Substitutions in an antibody Fv against an acyl-CoA thioesterase from Actinomycetes

Target sequence: MFVHRIRVRYSECDQQGVMFVGHYMFYYDVALTELWRAHVCRYQDMVEKGDDMMVAESRLRYVRSARFDDQVDIEIPIHHLGTTSVITRPVFRVDGQVITEGEVRHVFIDPAANSKKPIPDYVRTALSTIE

Starting Fv, with heavy chain (HC) and light chain (LC) each numbered sequentially: VH: QVQLVQSGAEVKKPGSSVKVSCKTSGGSFNNAAINWVRQAPGQGPEWMGRVVLVYGIINYAQKFQGRITITADKSTSTAYMELSSLTSEDTAIYYCARTRGMMMGLGFAYWGQGTLVTVSS VL: QSVLTQPPSASGTPGQRVTISCSGSSSDINLYGFNWYQHLPGTAPKLLMSSDDYRPSGVPARFSGSKSGTSASLAISGLRSEDEADYYCASLDLSRITDVFGGGTKLTVL

Nothing here was assayed; all structures and all effects on binding are a model's predictions.

1. The first mutant is LC L31F/S50N. Leu31, in CDR-L1, grazes target Ile6, Arg9, Val30 and Glu34, and framework Ser50 hydrogen-bonds to target Gln44. The pair is far inferior by the score, and the starting design remains the incumbent. Phe31 packs against target His4, Val30 and Glu34, but Asn50 only brushes Gln44, and hydrogen bonds to target Glu48, Asp52 and Met53 disappear elsewhere. Either larger side chain may displace the Fv.

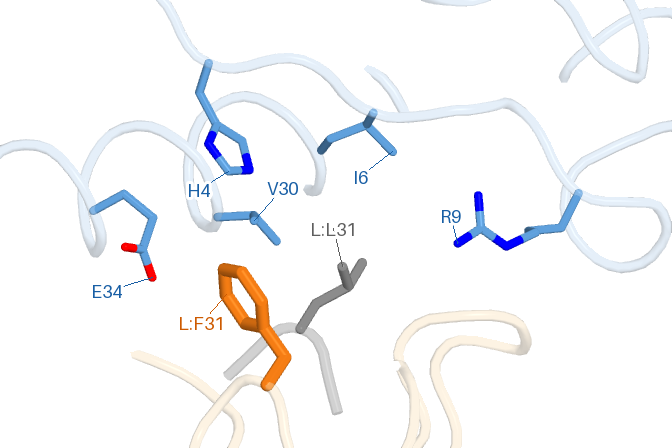
LC L31F near target His4, Val30 and Glu34, with the old side chain gray, the new one orange and target residues blue. Each close-up shows one of several predicted models, with close polar atoms joined by dashes; only those that persist from model to model count as bonds in the text.

2. In LC Y54H/S95Y, CDR-L2 Tyr54 starts out lying against target Arg42, Gln44, Asp45 and Glu48, hydrogen-bonded to both acids. CDR-L3 Ser95 touches target Arg9 and Glu12 and hydrogen-bonds to Ser11. The substitutions are expected to reduce affinity. His54 loses Glu48, and Tyr95 merely rests on Ser11, so lost polar contacts at either site could be responsible.

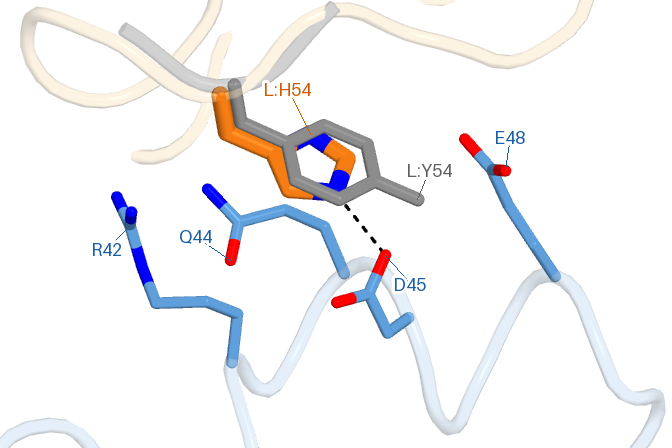
LC Y54H with target Arg42, Gln44, Asp45 and Glu48.

3. HC L106R is combined with LC S95N. Leu106, in CDR-H3, packs against target Tyr43 and Gln44, while Ser95 bonds to target Ser11. By the score this mutant is greatly inferior. It yields no reliable binding pose, so its contacts cannot be read. Burying a charge against Tyr43 could be costly, but Asn95 may also contribute.

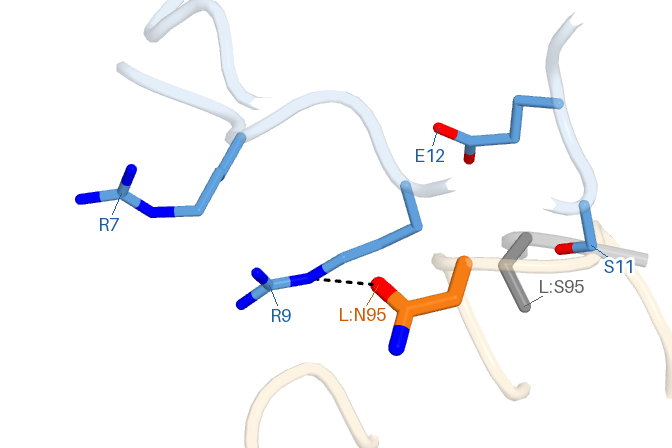
LC S95N with target Arg7, Arg9, Ser11 and Glu12.

4. LC Y54L alone replaces the ring lying across target Arg42, Gln44, Asp45 and Glu48. Reduced affinity is expected. Leu54 reaches only Gln44 and Glu48 and forms no hydrogen bonds, and the contacts of HC Met102 rearrange. A branched aliphatic group probably covers this surface less well than a broad ring.

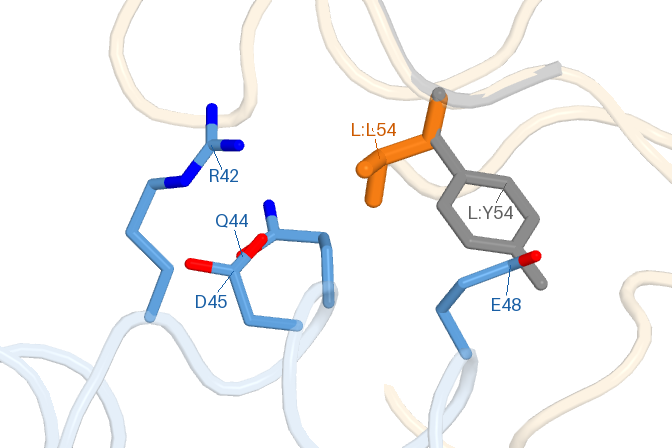
LC Y54L with target Arg42, Gln44, Asp45 and Glu48, the old binder superimposed on the new pose.

5. Next is HC S28A/M102P. Ser28, in CDR-H1, lightly touches target Met54, Ile109, Pro111 and Asn114. Met102, in CDR-H3, packs against target Met53 and His106, and its backbone bonds to Asp52. The mutant is superior by the score and becomes the incumbent. Ala28 stays peripheral, Pro102 sits against target Tyr43 and Met53, and HC Met104 gains packing and a backbone hydrogen bond with target Asp29. Proline may steady the loop, although its effect is not separated from that of Ala28.

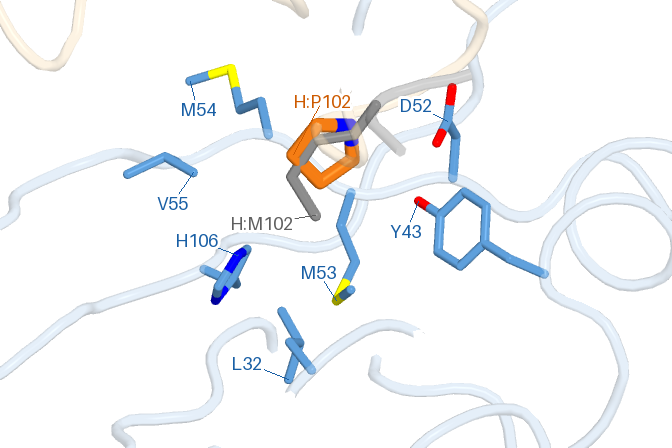
HC M102P with target Tyr43, Asp52, Met53 and His106.

6. HC M103V is paired with LC S27W. CDR-H3 Met103 packs among target Leu32, Thr33 and Tyr43, whereas CDR-L1 Ser27 just reaches target Arg9. The pair is expected to reduce affinity. Val103 keeps only Tyr43, and Trp27 finds no stable partner. Valine is plausibly too short to span the site, though the tryptophan may share the cost.

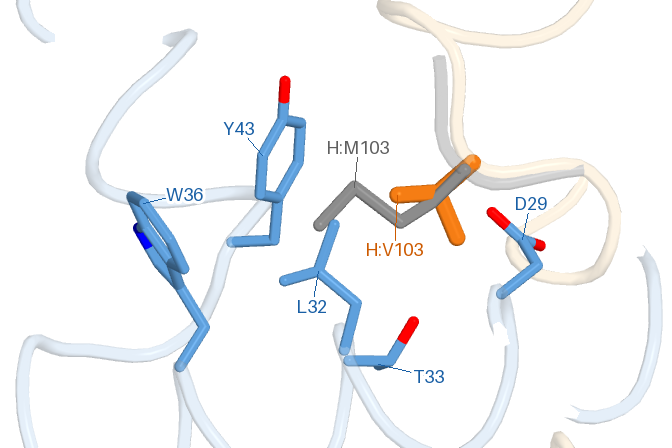
HC M103V with target Leu32, Thr33 and Tyr43.

7. LC Y54F removes the hydroxyl from a tyrosine that now packs against target Arg42, Gln44 and Asp45 and hydrogen-bonds to Asp45. The score is essentially unchanged, and the incumbent stays. Phe54 covers the same residues plus Glu48, without the bond. Taken with the leucine and histidine mutants, this suggests that the six-membered ring matters more than its hydroxyl.

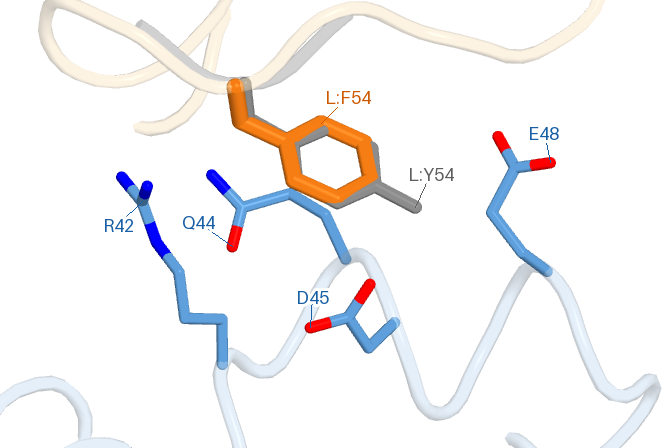
LC Y54F with target Arg42, Gln44, Asp45 and Glu48.

8. LC Y54F, again replacing the tyrosine on target Arg42, Gln44 and Asp45, is joined by HC P102N, where proline rests on target Tyr43 and Met53. This combination is inferior by the score. Phe54 slips off Arg42, and Asn102 skims several residues without settling on any. Because Y54F alone is neutral, asparagine is the likelier cause, perhaps being too polar for these largely nonpolar surroundings.

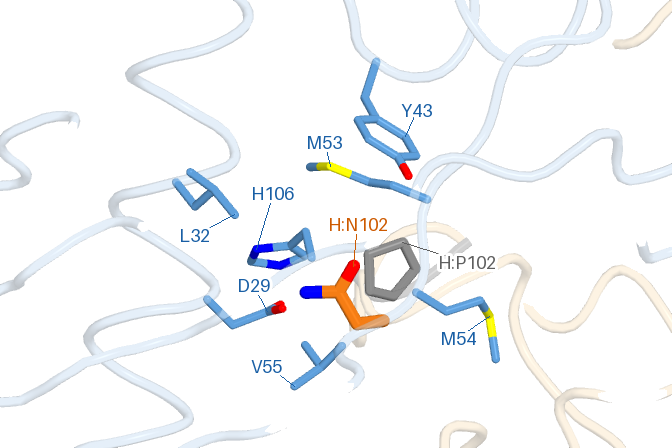
HC P102N with target Asp29, Tyr43, Met53, Met54, Val55 and His106.

9. The substitutions are HC M104I and LC G33E. CDR-H3 Met104 packs against target Phe26 and Asp29, with a backbone bond to the latter; CDR-L1 Gly33 has no steady contact. Little change in affinity is expected, and neither is retained. Ile104 keeps only Phe26. Glu33 forms a salt bridge with target Arg37 but lies near the like charge of Glu34, and LC Asp28 loses its bridge to target Arg9. Gains and losses may cancel.

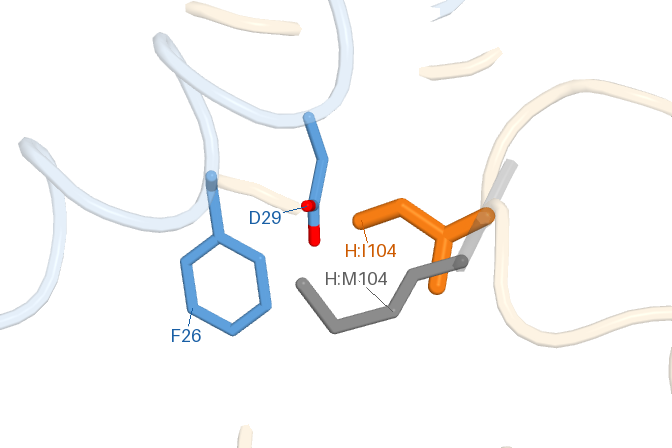
HC M104I with target Phe26 and Asp29.

10. HC V54M accompanies LC L94H. CDR-H2 Val54 touches target Val55, and CDR-L3 Leu94 packs against target Phe26 and Tyr27 while its backbone bonds to His23. The score ranks the mutant as inferior. HC Met54 still meets Val55. His94 keeps Phe26 but loses Tyr27 and His23, and it bonds to target Glu12 as LC Ser95 lets go of that residue. The aromatic patch may prefer leucine, although neither substitution is tested alone.

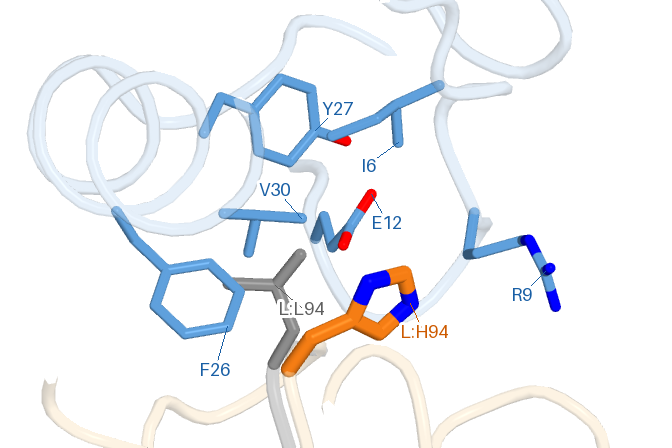
LC L94H with target Glu12, Phe26 and Tyr27.

11. LC S51F alters a CDR-L2 serine whose backbone hydrogen-bonds to target Arg42. It is expected to reduce affinity sharply. The complex can no longer be modelled with confidence, leaving no contacts to interpret. There may simply be no room for a phenyl ring so close to the target.

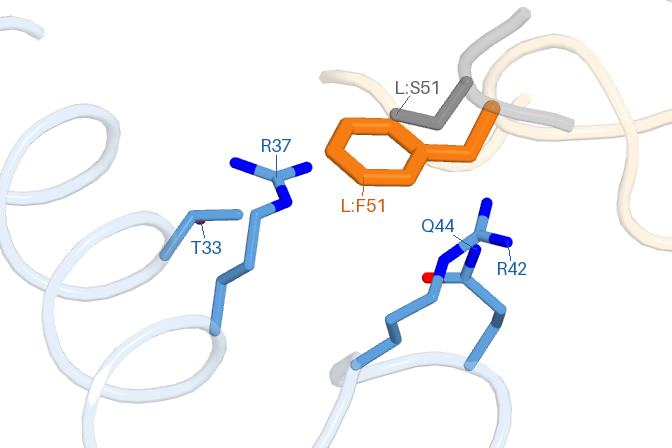
LC S51F with target Thr33, Arg37, Arg42 and Gln44.

12. HC M104F changes the methionine that lies on target Phe26 and Asp29. Mutant and incumbent are comparable by the score, so methionine stays. Phe104 reproduces both contacts and the backbone bond to Asp29, and new CDR-H1 contacts bring no evident benefit. The position appears to tolerate hydrophobic side chains of different shapes.

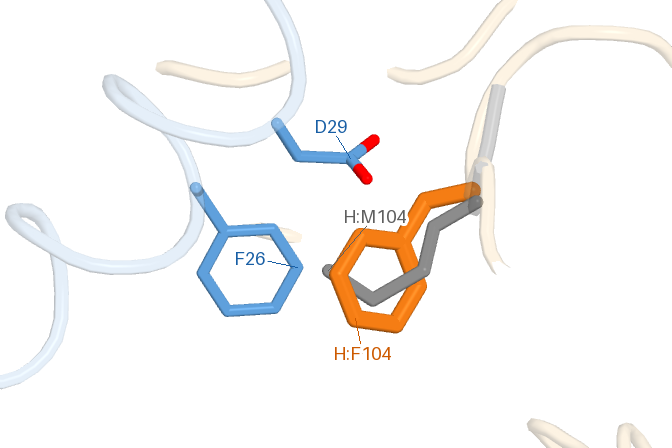
HC M104F with target Phe26 and Asp29.

13. In HC P102M/M103A, the outgoing proline touches target Tyr43 and Met53, and the outgoing methionine touches Leu32, Thr33 and Tyr43. The expected effect is reduced affinity. Met102 packs only against target His106, Ala103 keeps only Tyr43, and HC Met104 no longer packs against target Asp29. As with valine, shortening residue 103 probably leaves space unfilled, but the change at 102 confounds this reading.

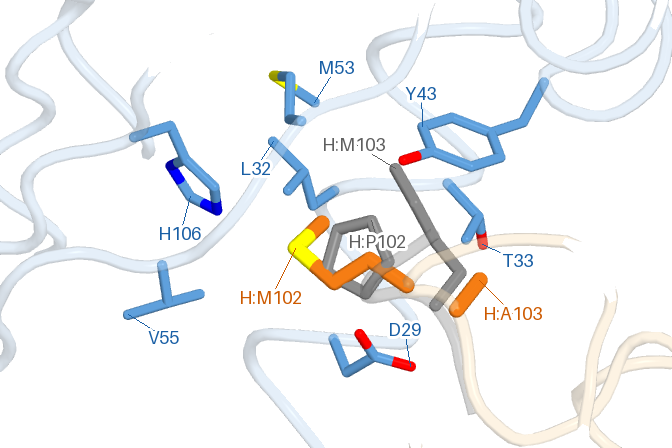
HC P102M/M103A with target Leu32, Thr33, Tyr43, Met53 and His106.

14. HC G105F adds a side chain to a CDR-H3 glycine that only grazes target Asp29. The substitution is expected to enhance affinity, and the mutant becomes the incumbent. Phe105 packs against target Asp29 and Thr33, probably filling vacant space along their helix. LC Asp28 and Asn30 gain hydrogen bonds to target Ser11 and Arg7, respectively, while CDR-H2 loses packing on target Met25, Phe26 and Val55. Some of the benefit may therefore come from a shift of the whole Fv.

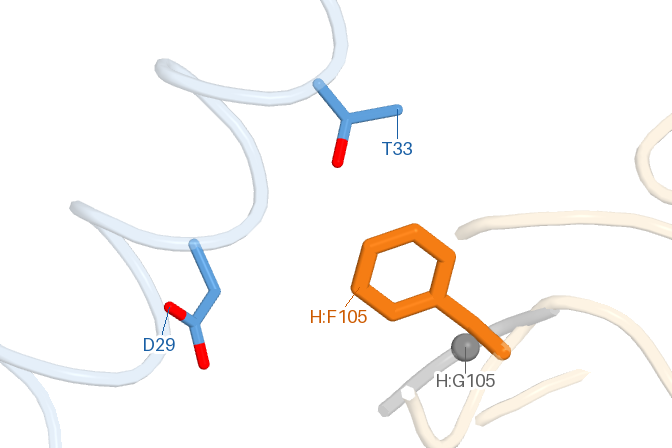
HC G105F with target Asp29 and Thr33.

15. HC P102M/L106F acts on a proline that by now only skims target Asp52, Met53, Met54 and Ile109, and on the leucine against target Tyr43 and Gln44. Superior by the score, this mutant replaces the incumbent. The backbone of Met102 hydrogen-bonds to target Tyr43 and Asp52, and Phe106 adds Thr33 to the leucine's contacts. Methionine restores the backbone NH that proline lacks, and the ring covers more surface; either could explain the gain. Since P102M also occurs in an inferior mutant, its value may depend on its neighbours.

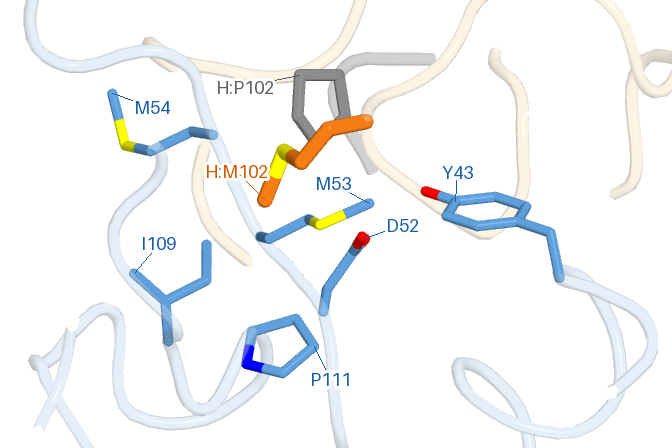
HC P102M with target Tyr43, Asp52, Met53 and Met54.

The best design carries HC S28A/G105F/L106F, with Met102 restored and the LC unchanged. Its interface is modelled with confidence, and it is far superior to the start by the score.

Final Fv: VH: QVQLVQSGAEVKKPGSSVKVSCKTSGGAFNNAAINWVRQAPGQGPEWMGRVVLVYGIINYAQKFQGRITITADKSTSTAYMELSSLTSEDTAIYYCARTRGMMMFFGFAYWGQGTLVTVSS VL: QSVLTQPPSASGTPGQRVTISCSGSSSDINLYGFNWYQHLPGTAPKLLMSSDDYRPSGVPARFSGSKSGTSASLAISGLRSEDEADYYCASLDLSRITDVFGGGTKLTVL

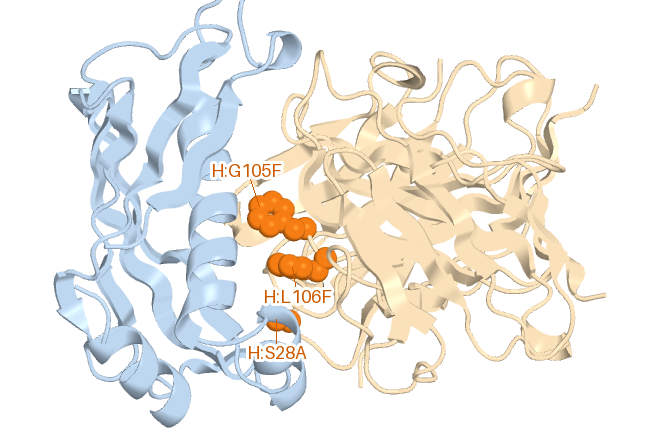
The final complex, with the target pale blue, the binder pale orange and side chains that differ from the start as orange spheres.

The predictions favor a large, hydrophobic CDR-H3 surface against the helical face formed by target Phe26, Asp29, Val30, Thr33, Tyr43 and Gln44. The clearest single gain is phenylalanine at HC 105, and phenylalanine at HC 106 is favored in combination with Met102. HC 103 appears to need a long side chain such as methionine, while HC 104 accepts methionine, phenylalanine and probably isoleucine. HC 102 suits proline or methionine, depending on context.

On the LC, the predictions favor tyrosine or phenylalanine at 54, over target Arg42, Gln44 and Asp45, and leucine at 94, against target Phe26 and Tyr27. Serines at LC 50, 51 and 95 supply hydrogen bonds to target Gln44, Arg37, Arg42 and Glu12, and seem best kept small.

The clearest substitutions to avoid are phenylalanine at LC 51 and leucine at LC 54. Paired mutants argue less firmly against arginine at HC 106, asparagine at HC 102, short side chains at HC 103, histidine at LC 54 or 94, and larger residues at LC 31, 50 or 95.